# Substitutions in a minibinder against an Hdr-like iron-sulfur subunit

The target was Hdr-like menaquinol oxidoreductase iron-sulfur subunit 1 from Methanomicrobia, or possibly one domain of it.

Target sequence: MVDDGDAARVSLRGFDELEIYVDLWRCIFCHACEVACERVHGSSRISVEAVKDWASVPVSCHHCEAAPCALVCPSGALTQEEAEVAFEAGKCTRCGLCIIACPFGAVDLDPAAMVQKCDLCPEREVPPCILTCPTEALVFGDRFEATEELRKRAASRIAQSYAASVGRERA

Starting design, an 80-residue minibinder: QLVTRKQYREVMRKVKERAREIMKETGSDNEYEGLYLAKVEVLEELEELSEEDPDSEYIQEMKEIFELRVEKLEEYLAQQ

Co-folded model of the target and the binder:
Amino acid sequence: MVDDGDAARVSLRGFDELEIYVDLWRCIFCHACEVACERVHGSSRISVEAVKDWASVPVSCHHCEAAPCALVCPSGALTQEEAEVAFEAGKCTRCGLCIIACPFGAVDLDPAAMVQKCDLCPEREVPPCILTCPTEALVFGDRFEATEELRKRAASRIAQSYAASVGRERA
Amino acid sequence: QLVTRKQYREVMRKVKERAREIMKETGSDNEYEGLYLAKVEVLEELEELSEEDPDSEYIQEMKEIFELRVEKLEEYLAQQ
Repeated sequence: MVDDGDAARVSLRGFDELEIYVDLWRCIFCHACEVACERVHGSSRISVEAVKDWASVPVSCHHCEAAPCALVCPSGALTQEEAEVAFEAGKCTRCGLCIIACPFGAVDLDPAAMVQKCDLCPEREVPPCILTCPTEALVFGDRFEATEELRKRAASRIAQSYAASVGRERA
Repeated sequence: QLVTRKQYREVMRKVKERAREIMKETGSDNEYEGLYLAKVEVLEELEELSEEDPDSEYIQEMKEIFELRVEKLEEYLAQQ
């Protein structure tokens, strides 16, 4: 009776893929991630943007499921794959449509005027932007790992806020 | 691959643990100041290890990482 539940676990798309998550509460607008990415790739595929006077947001390719950049690409250099948006430089005609189409501004030109975007560094276990982030604002992992980490951080902030309001800040 | 996920997680754990110790020793309640000082200590150790093993790619990569971490935290704290 209990064993009727041996059906395969429902797999949500992207839940087991490694991604970069951003904890805005920890980002200090230092641009270390850009420097590290540039050192590895020759140009940075992540950009830290200031939003008003209260936030800094590292921006990189989200590998969208219905990627506008792939939809507008006339040569097929950008293609929608199951877990990523892939780029093939040899097919790129440098038309720039993908840069305009990206709703996040995560597609750019490198110094050689070649289209570039974050590919999650598939030849490395840990992306350089993750390795260098001095406050761990960039979190690298699957959805389950990232959710657990970010939840623990949120709980800590809630507890600290409560302690401050009732005078429990002392050690 | 020069740094594995396991190595990265262990280094992060060591730095955070040391930062807490430093905060207790100095009486500071600023987490980023504790992280900064802990990272400076790690960078000093990496510089010594680099002199002992100058051909280690792992030590060189970690040294470059910590140099950048220390620089950026120092700049941030100077603005506070």

The site centred on target residues R124 to E136, where nonpolar V126, I130, L131 and P134 lay between charged ends. It extended to the target's R26 to V35 stretch and to E145. All structures were computed, and each change in binding reflects how a prediction rated that variant's interface, with nothing measured.

## Trial 1: L to K at position 2, S to D at position 56, L to Y at position 68

Binder loop residues L2 and S56 had no lasting target contacts, while L68 in helix 3 rested against target A32, V35 and T132. Predicted affinity was higher with the three substitutions, and this design became the running best.

Y68 touched target A32, while K2 and D56 stayed free of the target. The contacts did not explain the gain, and no single substitution could be credited.

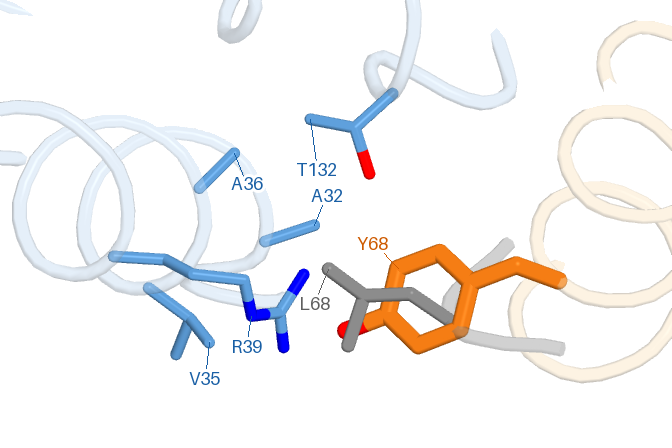
L to Y at position 68 near target A32, V35 and T132, with the old side chain gray, the new one orange and target residues blue. Dashes in these pictures mark polar contacts in a single prediction; the text goes by what most predictions agree on, which may be fewer bonds.

## Trial 2: R to K at position 5, Y to M at position 8, I to Q at position 65

In helix 1, R5 touched target L18 and F140, formed a salt bridge with E145 and bonded through its backbone to E125. Binder Y8 covered target V126, I130 and L131, and I65 in helix 3 also met L131.

The variant was expected to be a far weaker binder and was dropped. It could not be placed reliably on the target. Losing an aromatic ring and adding a polar amide around L131 may have disrupted a hydrophobic cluster, though the effects were not separated.

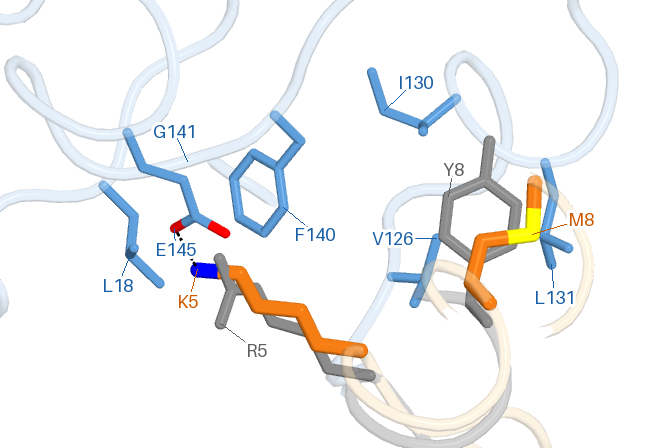
R to K at position 5 and Y to M at position 8, with target V126, I130, L131 and E145.

## Trial 3: R to L at position 69

R69 in helix 3 hydrogen-bonded to the target backbone at I130, L131 and C133, touched P134 and paired with E136. Predicted affinity barely moved with leucine, so the running best stood.

L69 lay against target T132 and P134. Nonpolar contact may have compensated for the lost polar bonds, whose value is partly offset by the cost of stripping water from arginine.

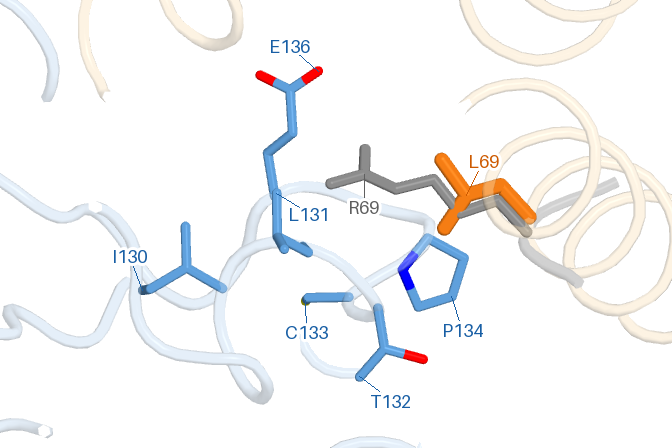
R to L at position 69, beside target I130 through P134 and E136.

## Trial 4: E to K at position 31, Y to T at position 32, K to R at position 39

In helix 2, E31 paired with target R26 and R157. Binder Y32 bonded to the backbone of target W25 and touched R26, I28 and T135, while binder K39 engaged target E136 and the P134 backbone.

Predicted affinity was far lower, and the substitutions were discarded. No dependable bound structure emerged. A charge reversal facing arginines and the loss of a large ring were both plausible causes, but neither was tested alone.

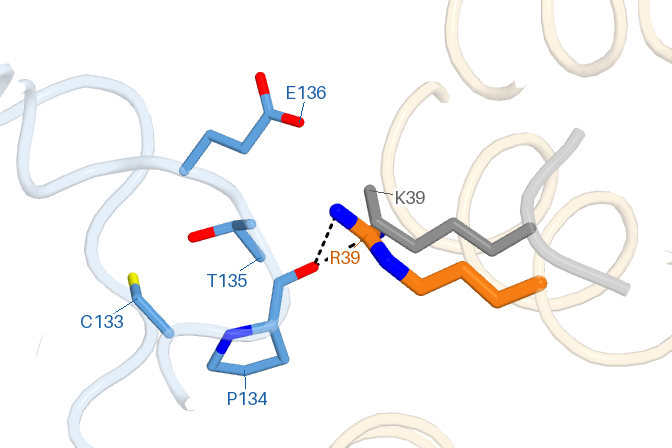
K to R at position 39, with target P134, T135 and E136.

## Trial 5: D to Y at position 29

Binder loop residue D29 only grazed target Q160. The tyrosine variant was expected to bind about as well as the running best and was not kept. Its ring reached target Q160 and A163, suggesting that extra contact outside the main site was worth little.

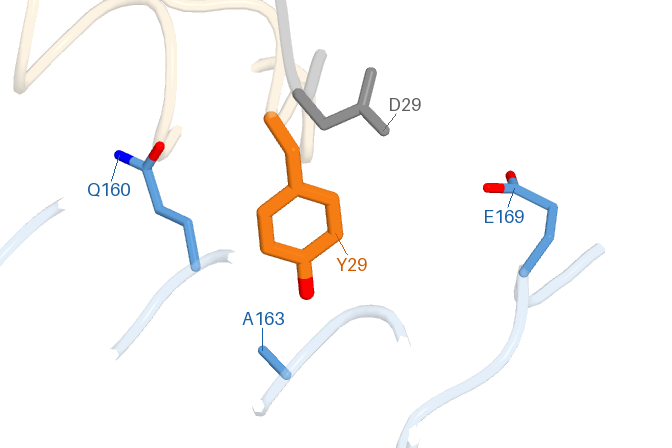
D to Y at position 29, near target Q160 and A163.

## Trial 6: G to K at position 27

G27, in the same binder loop, had no regular partner on the target. Lysine left predicted affinity essentially unchanged, and glycine stayed. K27 found no partner either, so its charge probably remained in solvent.

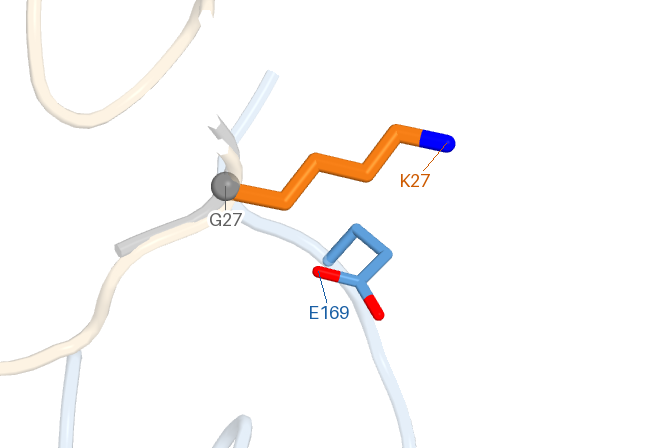
G to K at position 27, with target E169.

## Trial 7: R to L at position 5

Binder R5 contacted target L18, E125 and F140 and paired with E145. With leucine, predicted affinity was about the same, and the running best was retained.

L5 lost the salt bridge but kept the backbone bond to target E125 and nestled against V126 and F140. A positive charge thus seemed dispensable when a nonpolar side chain could use this surface.

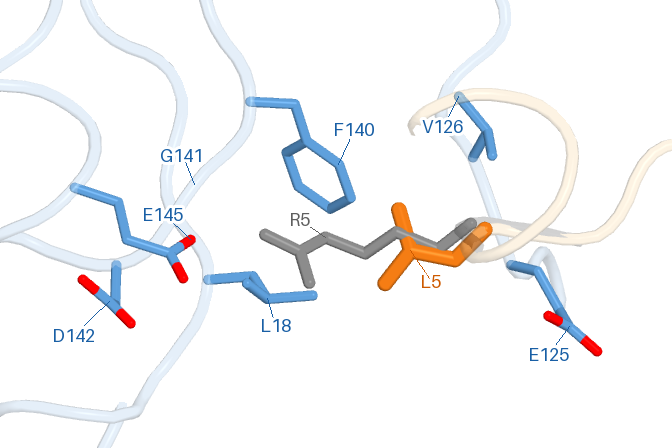
R to L at position 5, among target E125, V126, F140 and E145.

## Trial 8: G to H at position 27

The binder's loop glycine, which made no consistent target contact, was replaced with histidine. The result was expected to be neither a stronger nor a weaker binder and was set aside. H27 touched target R170, but this peripheral contact apparently added little.

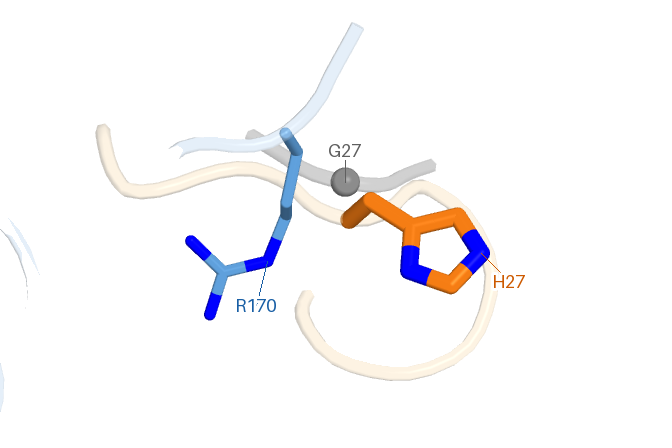
G to H at position 27, with target R170.

## Trial 9: T to Y at position 4

T4, in the loop just before helix 1, leaned on target E125. Tyrosine gave a lower predicted affinity and was rejected.

Y4 still touched E125, so the contacts offered no explanation. Threonine often caps the start of a helix, and losing such a cap could have unsettled this end of the binder.

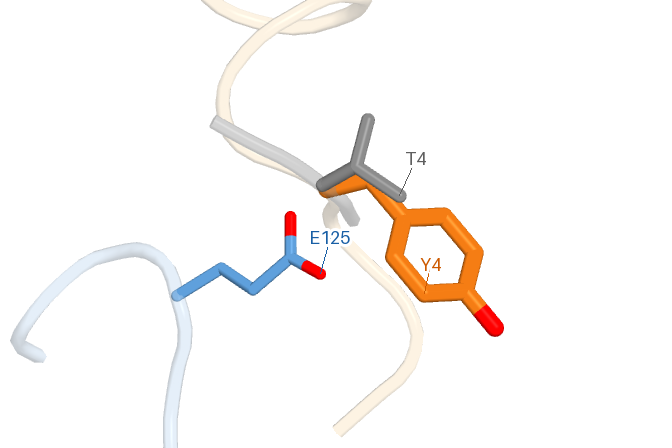
T to Y at position 4, beside target E125.

## Trial 10: Q to S at position 1, R to K at position 5, R to P at position 9

The binder's terminal Q1 hydrogen-bonded to target R124 and the V126 backbone. R5 and R9 in helix 1 both paired with target E145, and R5 also met L18, E125 and F140.

This combination was expected to be a much weaker binder and went no further. Its position on the target was too uncertain to read contacts. Proline within helix 1 was a likely culprit because it breaks helical hydrogen bonding, although K5, also present in trial 2, could not be cleared.

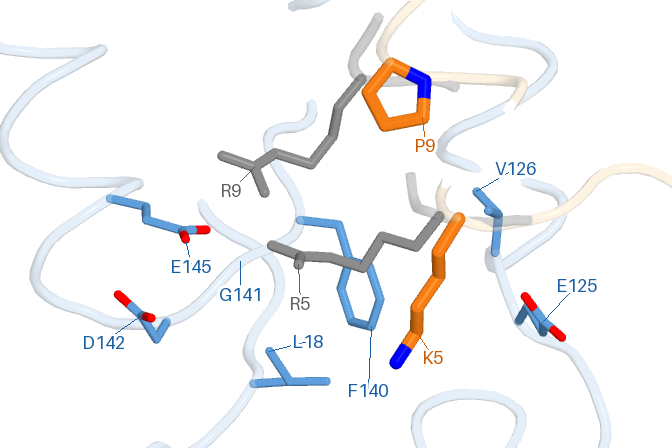
R to K at position 5 and R to P at position 9, with target E125, F140 and E145.

## Trial 11: I to P at position 65

I65 in helix 3 sat against target L131. Predicted affinity was higher with proline, and the variant became the running best.

P65 touched both L131 and T132 of the target. Contacts shifted elsewhere too, with binder R5 moving from target F140 toward E125 and binder K2 approaching the like charge of target R124. The compact ring may have let helix 3 seat better, outweighing proline's usual cost in a helix.

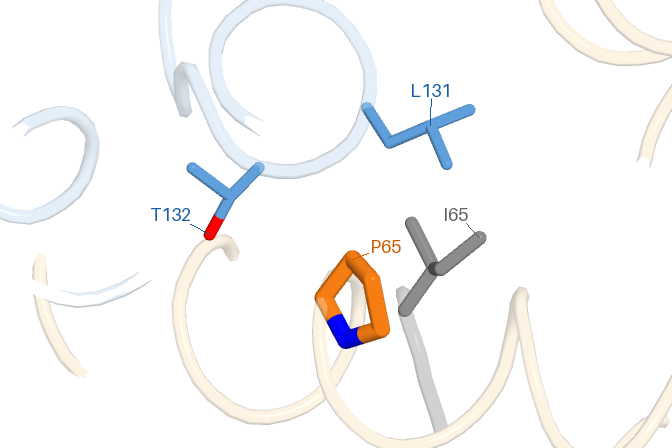
I to P at position 65, with target L131 and T132.

## Trial 12: R to K at position 9

R9 in helix 1 formed a salt bridge with target E145. Lysine made no appreciable difference to predicted affinity and was not adopted. K9 preserved the bridge, so either positive side chain appeared adequate.

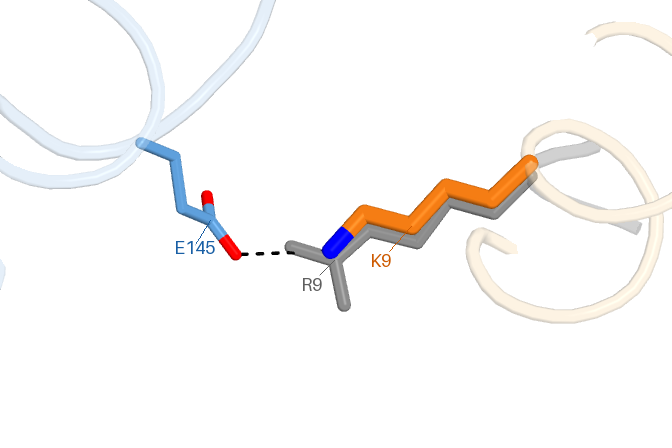
R to K at position 9, with target E145.

## Trial 13: Y to L at position 68

In the running best, Y68 of helix 3 now touched target V35 and hydrogen-bonded to R39. Restoring the original leucine was expected to give a stronger binder, and this became the running best.

L68 contacted target A32 and V35, a small nonpolar patch that probably suited an aliphatic side chain. Binder K2 and Y8 also gained bonds to the target backbone at E123 and I130, respectively. The gain in trial 1 may therefore have come from its other substitutions, unless P65 had since changed the preference at position 68.

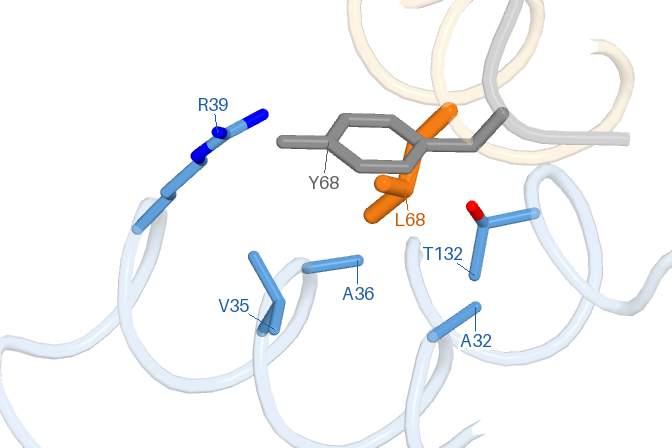
Y to L at position 68, with target A32, V35 and R39.

## Trial 14: K to R at position 72

K72 in helix 3 lay alongside target C30. Predicted affinity held level with arginine, so lysine remained. R72 kept the contact and added a hydrogen bond to the C30 backbone, which perhaps merely replaced a bond to water.

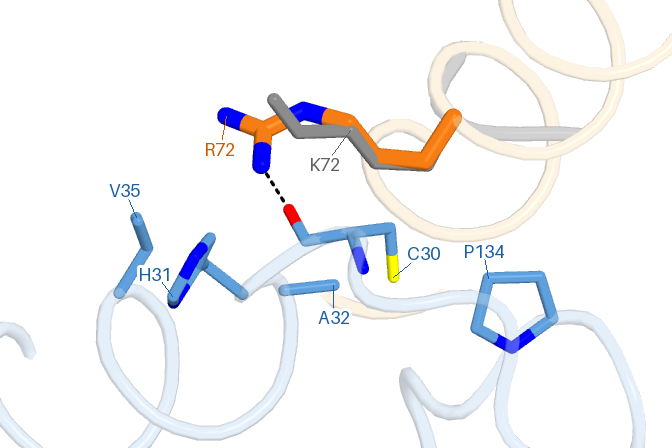
K to R at position 72, near target C30 and A32.

## Trial 15: M to Y at position 12

M12 in helix 1 rested on target E136. The tyrosine variant was expected to be a weaker binder and was not carried forward.

Y12 retained that contact and hydrogen-bonded to target E149 and R153, but binder Y8 lost its bond to the target's I130 backbone. The rigid ring may have gained outlying bonds at the expense of the central fit.

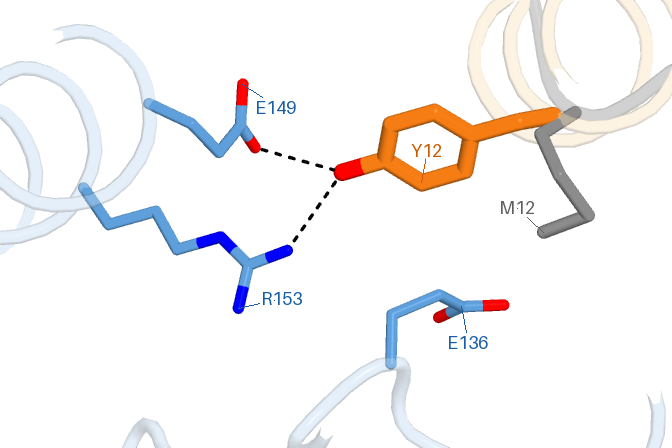
M to Y at position 12, with target E136, E149 and R153.

## Trial 16: P to M at position 65

Binder P65 touched target L131 and T132, and its backbone now bonded to T132. Methionine lowered predicted affinity, so proline stayed.

M65 kept those contacts and also reached target A36 and P128, while binder K2 and Y8 lost their bonds to the target backbone. Since proline had also outdone isoleucine, compactness or backbone restraint seemed to matter more than reach.

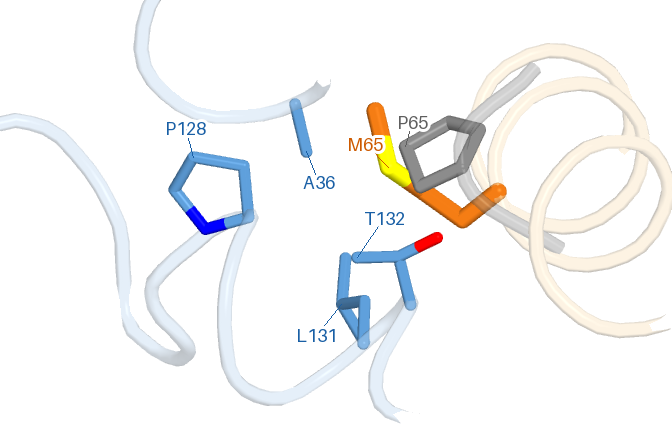
P to M at position 65, among target A36, P128, L131 and T132.

## Trial 17: T to R at position 4

Binder T4 still lay against target E125, just ahead of helix 1. With arginine, predicted affinity was far lower, and the running best was unchanged.

R4 touched E125 without forming a salt bridge. Binder K2, V3 and Y8 lost their respective links to target E123, V126 and the I130 backbone, though contacts appeared elsewhere. As with tyrosine, added bulk or a lost helix cap may have disturbed the binder's N-terminal segment.

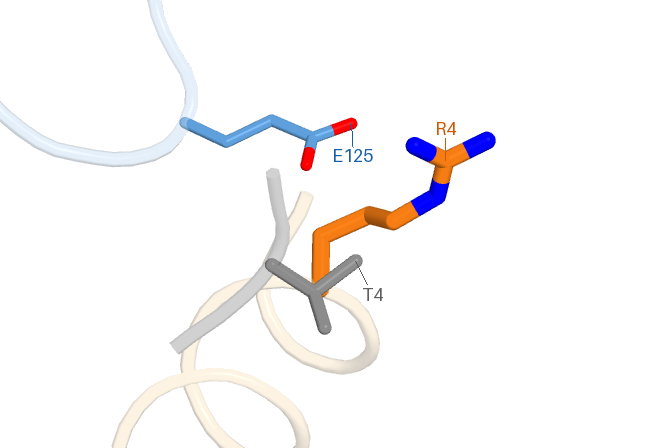
T to R at position 4, beside target E125.

## Trial 18: K to H at position 2, R to I at position 5, K to Q at position 39

Binder K2 bonded to the backbone of target E123, and binder R5 engaged target L18, E125 and E145. K39 in helix 2 held target E136 and the P134 backbone. Together the substitutions left predicted affinity about where it was, and they were not kept.

H2 bonded to target R124, and I5 met target V126 and F140 while keeping its backbone bond to E125. Q39 retained the bond to target P134, and binder K16 took over the pairing with E136. These exchanges may have balanced out.

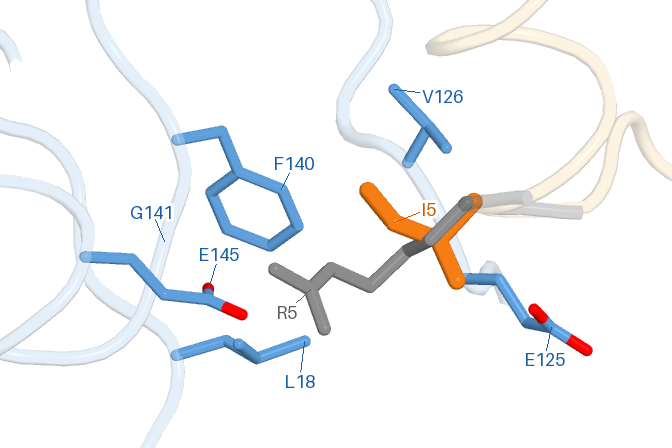
R to I at position 5, with target E125, V126, F140 and E145.

## The final design

The best design overall came from trial 13 and was expected to be a far stronger binder than the start. It carried L to K at position 2, S to D at position 56 and I to P at position 65.

Final sequence: QKVTRKQYREVMRKVKERAREIMKETGSDNEYEGLYLAKVEVLEELEELSEEDPDDEYIQEMKEPFELRVEKLEEYLAQQ

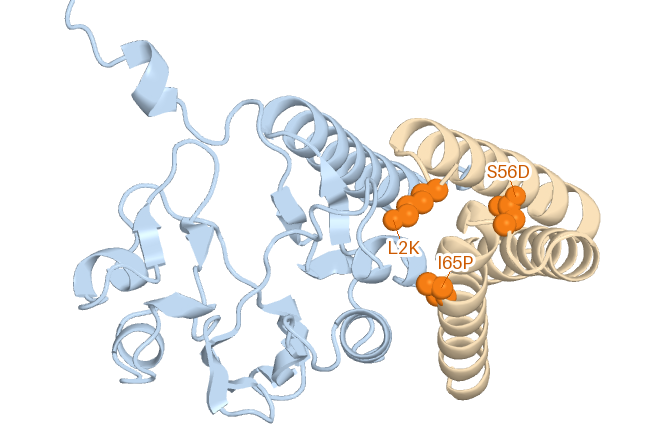
The final complex, with the target pale blue, the binder pale orange and side chains that differ from the start as orange spheres.

## What the target wanted from a binder

The predictions favored a close nonpolar fit from helix 3. Proline at position 65, against target L131 and T132, did better than isoleucine or methionine. Alongside it, leucine at position 68 suited target A32 and V35 better than tyrosine. At the N-terminal end, small threonine was preferred at position 4, beside target E125, as was flexible methionine at position 12, over target E136.

Aromatic Y8 covered target V126, I130 and L131, while binder Y32 and K39 held target T135 and P134. These appeared to carry the interface too, although they were changed only in combinations. Charge was often negotiable: position 5 accepted arginine or leucine with its backbone bond intact, position 69 tolerated leucine, and positions 9 and 72 took either lysine or arginine.

The predictions argued against large side chains at position 4 and tyrosine at position 12. They strongly disfavored the combinations that removed Y8, put proline at position 9 or altered positions 31, 32 and 39 together. Extra contacts from loop positions 27 and 29 brought no predicted benefit, so the fit at the centre of the site appeared to count for more than a wider footprint.